# A nanobody against a HmuY-like protein

A phenylalanine sits on a loop of the target, next to an arginine and close to strands bearing threonine, aspartate, valine and leucine. This surface belongs to a heme-binding HmuY-like protein from Dyadobacter, and the sequence may represent just one domain.

Target: MISQSIILNLLGLSLLGAPLPSDNPQNVAAEEKLIRDLDARQGSFTYFDLDKGEIVADSSENHWDIAFSKTRIVLNGGIHGSGSVQGQVLPTSFEALRQVPTDGFKSDTDTSAAIPYGSGNGWYTYDMRFHAIVALPDRSIIVKTTEGRYVKIQIKSYYKGAPEDIPSEESSFYTFRYSSADAEGHF

Starting nanobody: QVQLVESGGGLVQAGGSLRLSCAASGSISNLLSMGWYRQAPGKQRELVAVIFSNGVITYADSVEGRSTISSDNAKNTVYLQLSSLKPEDTAVYYCNARQLVRRGRLRLYEYWGQGTQVTVSS

Structure prediction before any mutation:
Amino acid sequence: MISQSIILNLLGLSLLGAPLPSDNPQNVAAEEKLIRDLDARQGSFTYFDLDKGEIVADSSENHWDIAFSKTRIVLNGGIHGSGSVQGQVLPTSFEALRQVPTDGFKSDTDTSAAIPYGSGNGWYTYDMRFHAIVALPDRSIIVKTTEGRYVKIQIKSYYKGAPEDIPSEESSFYTFRYSSADAEGHF
Amino acid sequence: QVQLVESGGGLVQAGGSLRLSCAASGSISNLLSMGWYRQAPGKQRELVAVIFSNGVITYADSVEGRSTISSDNAKNTVYLQLSSLKPEDTAVYYCNARQLVRRGRLRLYEYWGQGTQVTVSS
Repeated sequence: MISQSIILNLLGLSLLGAPLPSDNPQNVAAEEKLIRDLDARQGSFTYFDLDKGEIVADSSENHWDIAFSKTRIVLNGGIHGSGSVQGQVLPTSFEALRQVPTDGFKSDTDTSAAIPYGSGNGWYTYDMRFHAIVALPDRSIIVKTTEGRYVKIQIKSYYKGAPEDIPSEESSFYTFRYSSADAEGHF
Repeated sequence: QVQLVESGGGLVQAGGSLRLSCAASGSISNLLSMGWYRQAPGKQRELVAVIFSNGVITYADSVEGRSTISSDNAKNTVYLQLSSLKPEDTAVYYCNARQLVRRGRLRLYEYWGQGTQVTVSS
């Protein structure tokens, strides 16, 4: 007899009509990933798949999650795509964000951005004296990807090479880190 | 260099209020932001509130509706008014400032006060 209450261990038991054991990525705590110098200088968006960890060259391939153009960040949902990606910005550092929030996720609309733009409103502040974009360490982006995974993201730098000093040249190169929540919503 | 001195902490009963002050001194031109963070025992330091040089304010969700940050630019001081305090607000509250300084390239400096204890008794 197979006891579901104890085991489930299905280890190697490829067998009976148990519910599909999920290769559900939500059961695997994902290691942190770091993307360096994603080029967002063009007037068009650079599209990225957070599940695969790669740039998507053709946005009509509906697996991209997040896209970058200069300081703007948009999601594959709402007015920008059909991927149903939602997101928000939390006033919480990457390390301190330990749980997926229960509400606040939204899609991009004509009047509202899931990832707000403008100095202080989202992931950055802009210093007008020095024309510098400063990423905010106490802000985290969190998205629900096209594959239904929750991913937290910190933008670490808007400048090529992610230098400790902020050069005014070579802007619009994103360095960011991200990681996925597990099946219980823990980061 | 910037120095930050907090005051106004103490022991208060649940439901009460406190006003924290942070006075900045030293080379305080071009501050990008000033704000408040807190750290409870055994927890990571977390944002409470920040005010940016363009007037934008951010509050942590845990204090939204129960806190007000304000500044007195003539005194280079920011205030944090906390109300409806709960035992979980017990923490050391730190003032923070961020400043961009040009030395060849721009460098972001971050400054912390020594902290002021807030204890909320039930």

All structures and effects here come from comparing computer predictions of the interface, and none is measured. Numbering is sequential along each chain, with no antibody scheme, and CDR1 to CDR3 are the nanobody's binding loops. Each variant mutates the baseline, the best nanobody so far, and is compared with it.

## The CDR1 and CDR2 rim

Q: What happens with p.Asn54Thr and p.Ile57Lys, both in CDR2?

A: The variant is predicted to bind more weakly and is set aside. Asn54 hydrogen-bonds to the backbone of target Ser119, whereas threonine only grazes Ser119 and Tyr126. Position 57 has no lasting contact either way. The lost bond may outweigh new contacts with target Arg129, Phe130 and Asp165, but the mutations are not separated.

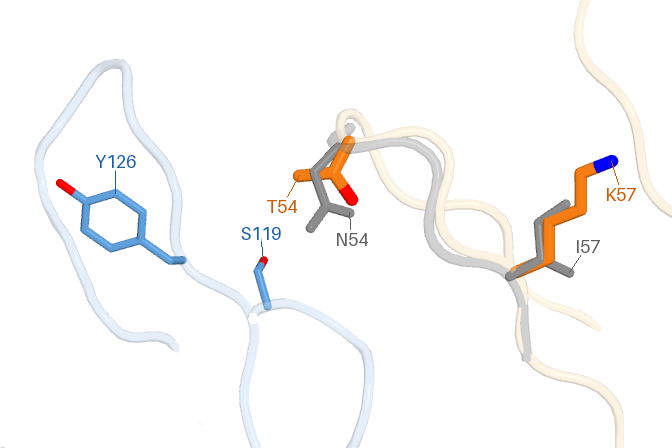
The p.Asn54Thr and p.Ile57Lys variant near target Ser119 and Tyr126, with old side chains gray, new ones orange and target residues blue. In every panel, a dashed line is a polar contact in that particular model; only those that persist from model to model count as bonds in the text.

Q: What does p.Asn30Gly do in CDR1?

A: Predicted binding is about the same, so the baseline stays. Asn30 hydrogen-bonds to target Arg129 and rests against it, while glycine hardly reaches it. The asparagine side chain apparently contributes little.

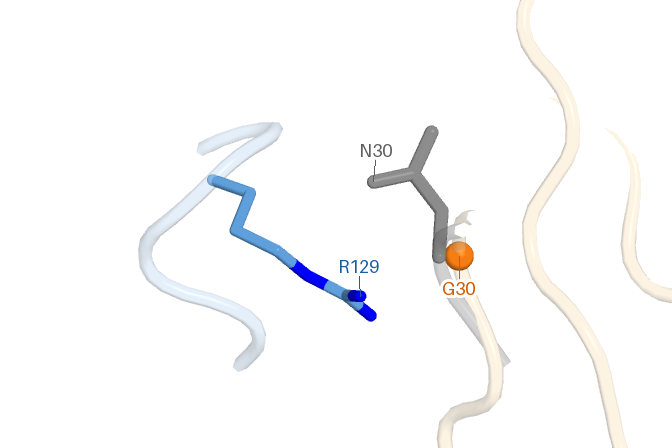
Position 30 with p.Asn30Gly, beside target Arg129.

## CDR3 and the strand face

Q: How does p.Leu106Gly in CDR3 fare?

A: By the model, it is far less likely to bind, and leucine stays. Leu106 lies against target Phe130 and Ile166 and forms a backbone-to-backbone hydrogen bond with Ile166. Glycine keeps the bond but loses the packing. This suggests that the nonpolar side chain matters, though glycine may also loosen the loop.

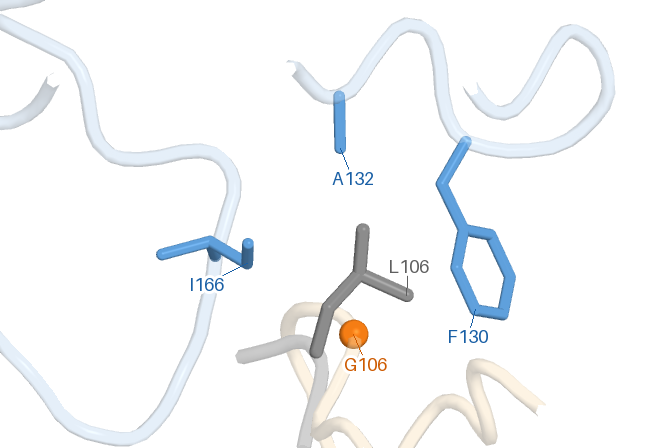
The site of p.Leu106Gly, with target Phe130, Ala132 and Ile166.

Q: And the flanking CDR3 mutations, p.Arg105Phe with p.Arg107Asn?

A: Much weaker binding is predicted, and neither is kept. Arg105 lies along target Asp165 and Pro167, while phenylalanine meets Ile166 and Ser168 instead. Position 107 only brushes the target before and after. The nanobody shifts, trading several CDR1 and CDR2 contacts. Removing long, positive side chains beside the acidic Glu164 and Asp165 is a plausible cost.

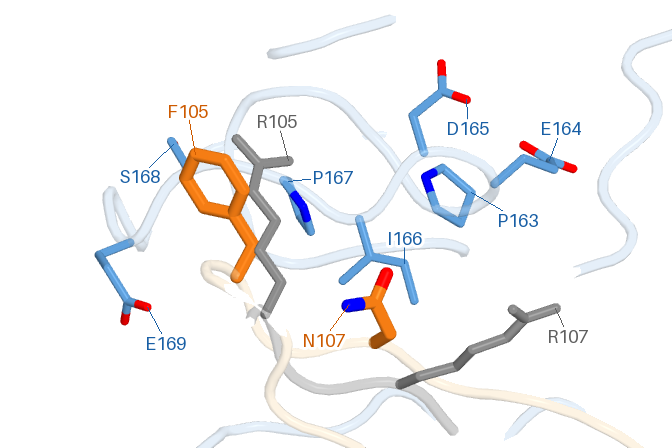
The mutations p.Arg105Phe and p.Arg107Asn beside the target stretch from Pro163 to Glu169.

Q: What follows from p.Leu32Ala in CDR1 with p.Tyr59Lys in CDR2?

A: This pair is far less likely to bind, by the model, and is dropped. No reliable placement on the target emerges. In the baseline, Leu32 covers target Thr125, Asp127 and Val134, while Tyr59 merely skims Pro91. Shrinking the leucine seems the likelier cause, though lysine may contribute.

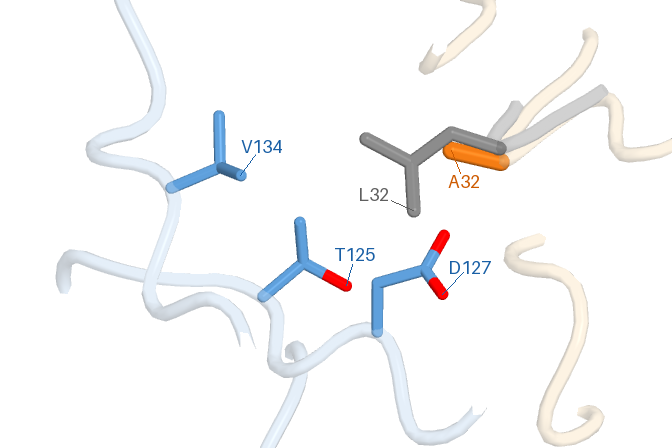
The site of p.Leu32Ala, with target Thr125, Asp127 and Val134.

Q: What is the effect of p.Gly104Arg in CDR3?

A: The variant is predicted to bind more tightly and becomes the baseline. Neither residue holds a steady contact with the target, and framework Gln44 loses its hydrogen bond to target Arg98. The contacts do not explain the gain.

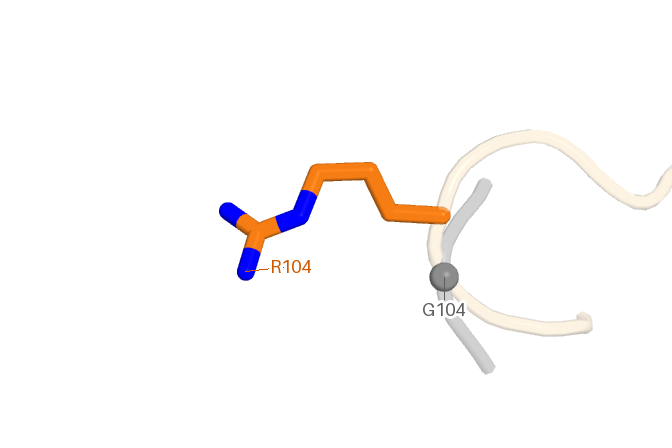
Position 104 with p.Gly104Arg, with no target residue near enough to draw.

## CDR2 and its partners

Q: What if p.Asn54Glu in CDR2 accompanies the CDR3 reversion p.Arg104Gly?

A: Predicted binding is weaker, so Asn54 and Arg104 remain. Glutamate exchanges the bond to the backbone of target Ser119 for hydrogen bonds with Ser119 and Thr125, and CDR1 gains contacts with target Arg129 and Phe130. Position 104 still makes no steady contact. Undoing the previous gain could account for the decline, leaving glutamate's own effect uncertain.

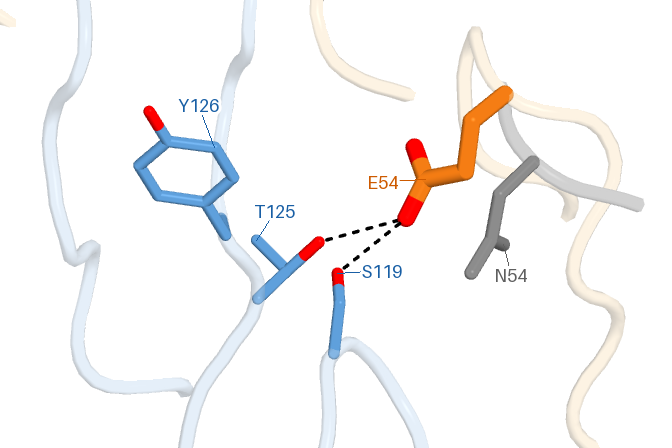
The mutation p.Asn54Glu near target Ser119, Thr125 and Tyr126.

Q: How do p.Phe52Gly in CDR2 and p.Leu108Ile in CDR3 perform together?

A: The model makes this variant much less likely to bind, and it is discarded. Phe52 sits against target Gly120, Thr125 and Leu136, and glycine keeps none of that contact. The nanobody adopts a different pose, with position 108 moving from target Val134 to Pro137. Losing the ring probably matters, but isoleucine is not tested alone.

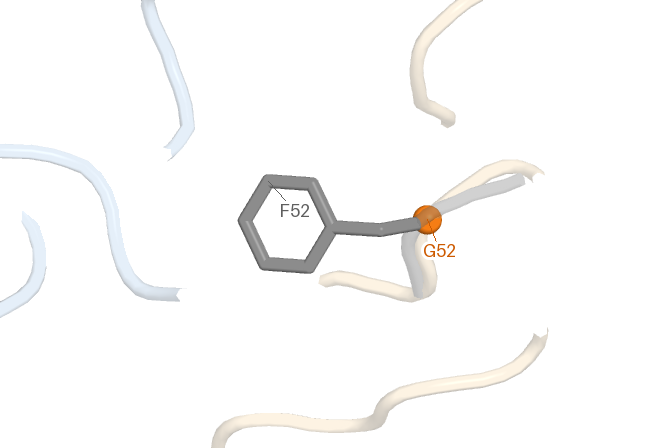
Position 52 with p.Phe52Gly, the old binder overlaid on the new pose and no target residue near enough to draw.

Q: What comes of p.Asn30Ser in CDR1 with p.Thr58Ser in CDR2?

A: Tighter binding is predicted, and both serines enter the baseline. Ser30 keeps the packing and backbone hydrogen bond with target Arg129 and adds a further hydrogen bond to it. Thr58 bonds to and leans on target Arg139, whereas Ser58 only grazes Arg139 and Pro91. Leu32 also slips off target Thr125. The added bond may help, but neither serine can be credited alone.

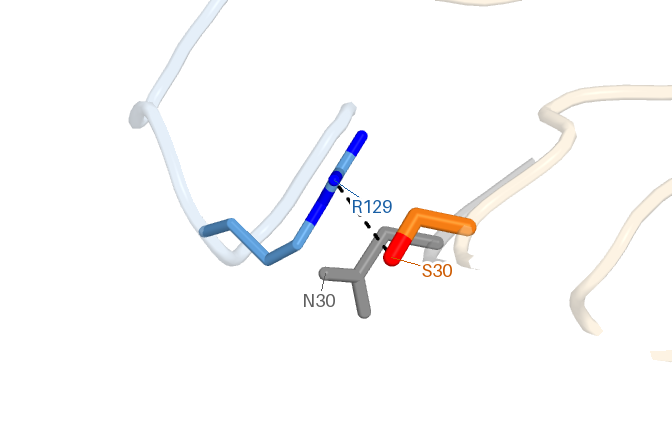
The mutation p.Asn30Ser beside target Arg129.

## The nonpolar contacts

Q: What do the CDR3 mutations p.Leu100Tyr and p.Leu106Ile do?

A: They are predicted to weaken binding greatly and are not retained. Leu100 nestles against target Asp127, Phe130 and Val134. Tyrosine keeps Val134, reaches Pro137 and bonds to the backbone of Ala135. Ile106 preserves the leucine's contacts and adds target Asp127. The pose shifts, bringing nanobody Arg102 near the like-charged target Arg129 and costing hydrogen bonds from Ser30 and Asn54, although Arg107 gains a salt bridge to target Glu164. Tyrosine may be too bulky here.

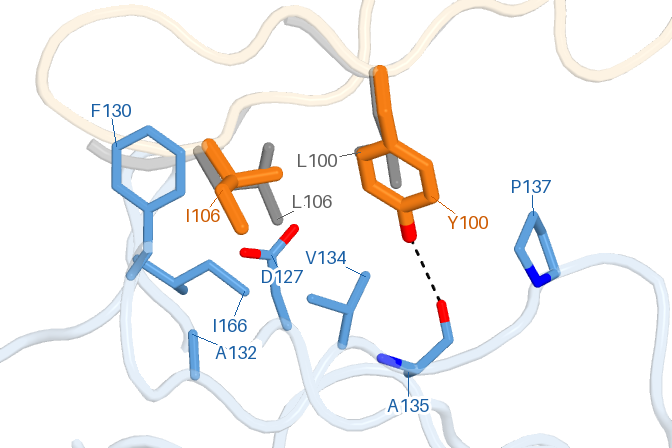
The p.Leu100Tyr and p.Leu106Ile variant among target Asp127, Phe130, Val134, Pro137 and Ile166, with the old binder overlaid.

Q: What about p.Phe52Met in CDR2 by itself?

A: Binding becomes far less likely, by the model, so phenylalanine stays. In this baseline the ring touches target Gly120, Leu136 and Arg139. Methionine keeps Gly120 and Leu136 but loses Arg139, and the pose shifts. A nonpolar side chain is apparently not enough, and the ring's flat, rigid shape may be what fits.

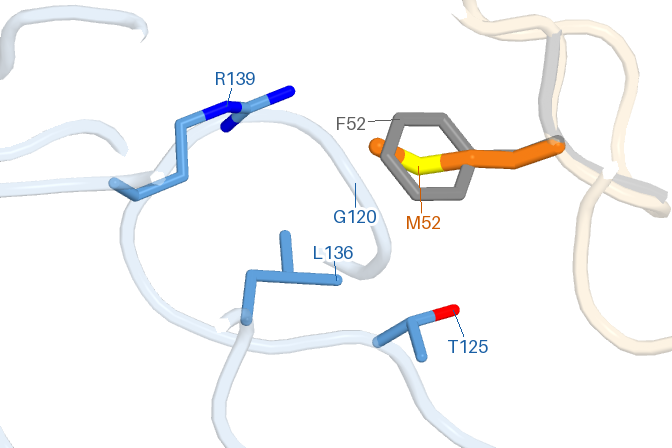
The mutation p.Phe52Met among target Gly120, Thr125, Leu136 and Arg139.

Q: How does the model treat p.Phe52Tyr in CDR2 with p.Arg98Ser in CDR3?

A: It predicts much weaker binding, and the baseline holds. The variant finds no dependable pose. Tyrosine adds a hydroxyl to the ring that meets target Gly120, Leu136 and Arg139, while serine removes the long side chain with which nanobody Arg98 rests on target Pro137. Either could be responsible.

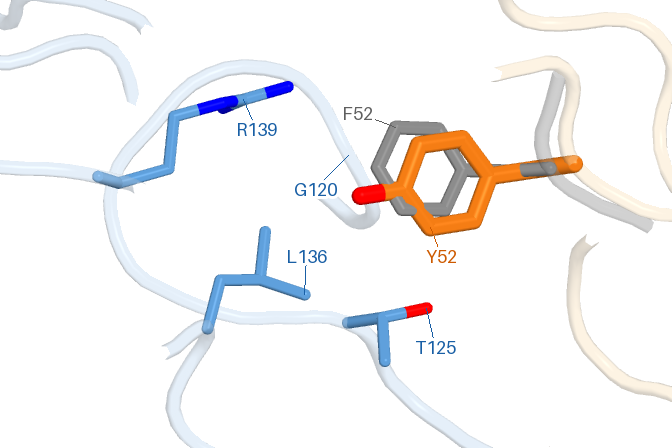
The mutation p.Phe52Tyr overlaid on the baseline pose, with target Gly120, Thr125, Leu136 and Arg139.

Q: What results from p.Tyr59Met in CDR2 and p.Leu108Asp in CDR3?

A: The pair is much less likely to bind, by the model, and is left behind. Again the docking is uncertain. Tyr59 scarcely meets target Pro91, whereas Leu108 sits on target Val134. A charge against that nonpolar valine is the more plausible problem, although the mutations are not separated.

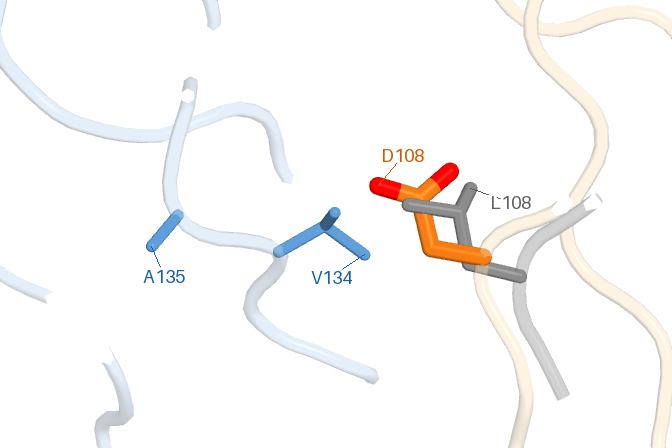
The mutation p.Leu108Asp overlaid on the baseline pose, near target Val134 and Ala135.

## The charged edges and the strand face

Q: What does p.Arg107Asn in CDR3 do alone?

A: Predicted binding falls sharply, and the mutation is not kept. Arg107 now forms a salt bridge with target Asp165, which the shorter asparagine hardly touches. Leu108 also leaves target Val134, while Leu32 regains Thr125. Position 107 seems to need enough reach to engage Asp165.

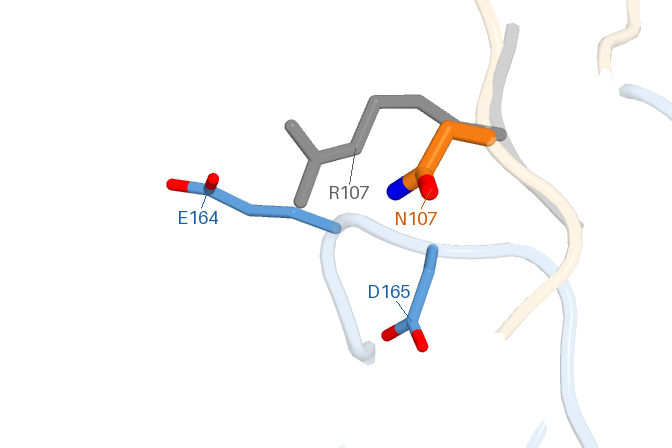
The mutation p.Arg107Asn near target Glu164 and Asp165.

Q: How do p.Phe52Asp in CDR2 and p.Arg102Leu in CDR3 fare?

A: This variant is predicted to bind far more weakly, leaving the baseline unchanged. Aspartate replaces the ring's packing with a hydrogen bond to target Thr125, while Leu102 touches target Phe130 just as arginine does. The pose shifts, and Ser30 loses a bond to target Arg129. The missing ring is the likelier cause, in keeping with the methionine result.

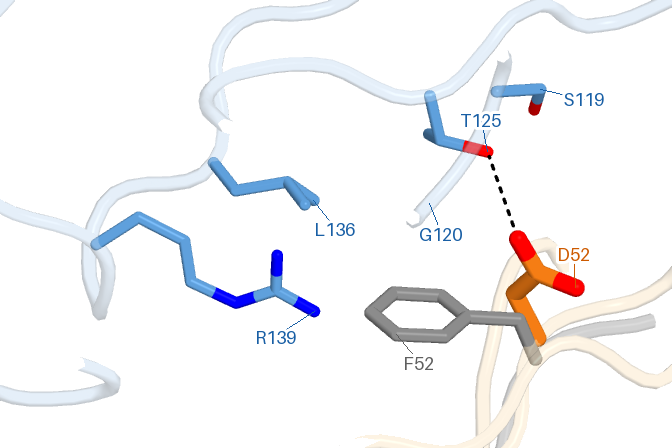
The mutation p.Phe52Asp with target Ser119, Gly120, Thr125, Leu136 and Arg139.

Q: What happens with p.Leu31Phe in CDR1 and p.Arg107Tyr in CDR3?

A: By the model, the variant is more likely to bind, and it becomes the baseline. Position 31 has no steady target contact before or after. Tyr107 lies against target Asp165 in place of the salt bridge. Leu32 regains target Thr125, and Ser30 keeps only its backbone bond to Arg129. A large side chain may serve at 107 without a charge, though Phe31 could share the credit.

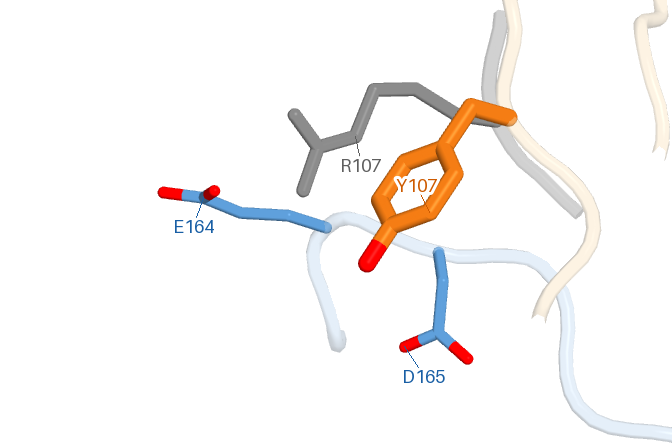
The mutation p.Arg107Tyr near target Glu164 and Asp165.

Q: What is the outcome of p.Ser30Thr in CDR1 with p.Arg98Asn in CDR3?

A: A large loss of binding is predicted, and both are dropped. Thr30 preserves the backbone bond to target Arg129. Nanobody Arg98 rests on target Pro137 and forms a salt bridge with Asp138, and asparagine does neither. The pose shifts and framework Leu47 leaves Asp138, though Leu100 gains a backbone bond to Arg129. Losing the arginine is the likelier explanation.

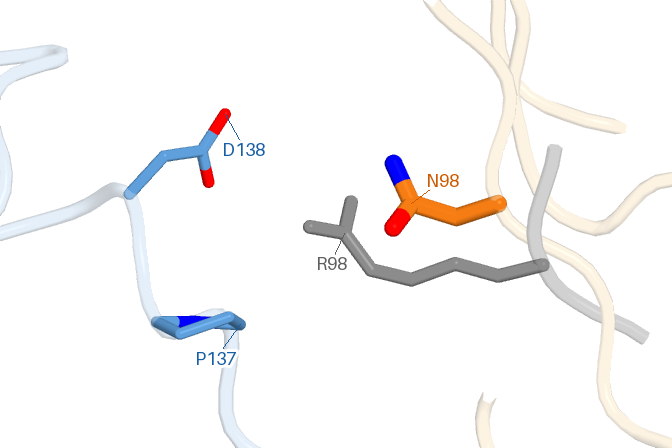
The mutation p.Arg98Asn near target Pro137 and Asp138.

Q: And p.Phe52Glu in CDR2 with p.Leu108Trp in CDR3?

A: These make binding far less likely, by the model, so the baseline stands. No trustworthy pose is found. Glutamate puts a charge where the ring meets target Gly120, Thr125 and Leu136, and tryptophan adds bulk where leucine meets target Val134. Either may disrupt the fit.

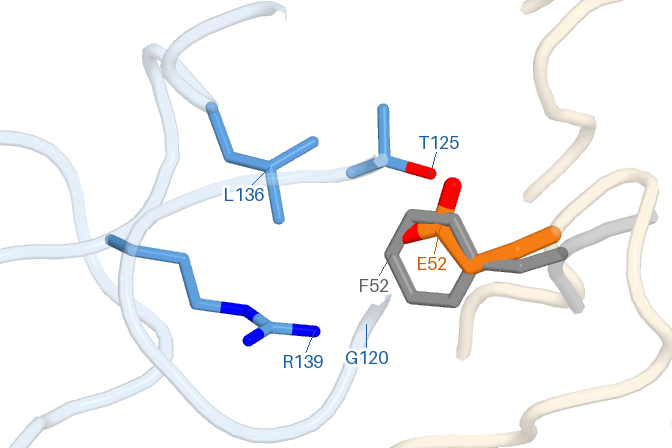
The site of p.Phe52Glu, with target Gly120, Thr125, Leu136 and Arg139.

## The whole interface

The best design carries p.Asn30Ser, p.Leu31Phe, p.Thr58Ser, p.Gly104Arg and p.Arg107Tyr. It is predicted to bind much more tightly than the starting nanobody, and its modelled interface is confident.

Final nanobody: QVQLVESGGGLVQAGGSLRLSCAASGSISSFLSMGWYRQAPGKQRELVAVIFSNGVISYADSVEGRSTISSDNAKNTVYLQLSSLKPEDTAVYYCNARQLVRRRRLYLYEYWGQGTQVTVSS

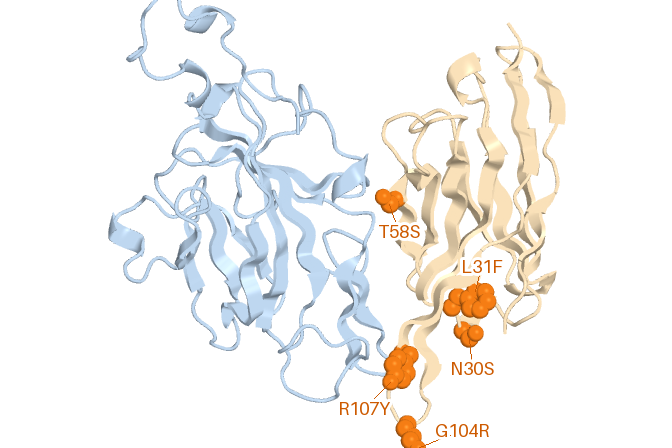
The final complex, with the target pale blue, the nanobody pale orange and side chains that differ from the start as orange spheres.

The predictions favor closely fitted nonpolar side chains at the centre: Phe52 against target Gly120, Thr125 and Leu136, and Leu106 against target Phe130 and Ile166. Single mutations support both. Paired mutations also point to keeping nanobody Leu32, Leu100 and Leu108 around target Val134.

At the acidic edges, they favor reach. Nanobody Arg98 and Arg105 form salt bridges with target Asp138 and Asp165 respectively, and position 107 meets Asp165 with arginine or tyrosine. Framework Tyr37 and Leu47 also engage Asp138 but are untested.

Small polar residues suit the rim, where Ser30, Asn54 and Ser58 hydrogen-bond to target Arg129, Ser119 and Arg139 respectively. Arg104 is favored for reasons the contacts do not reveal.

The predictions argue against replacing the ring at 52, stripping the side chain from 106 or placing asparagine at 107. Less directly, they warn against shortening 98 and against charge or major size changes among the leucines around target Val134.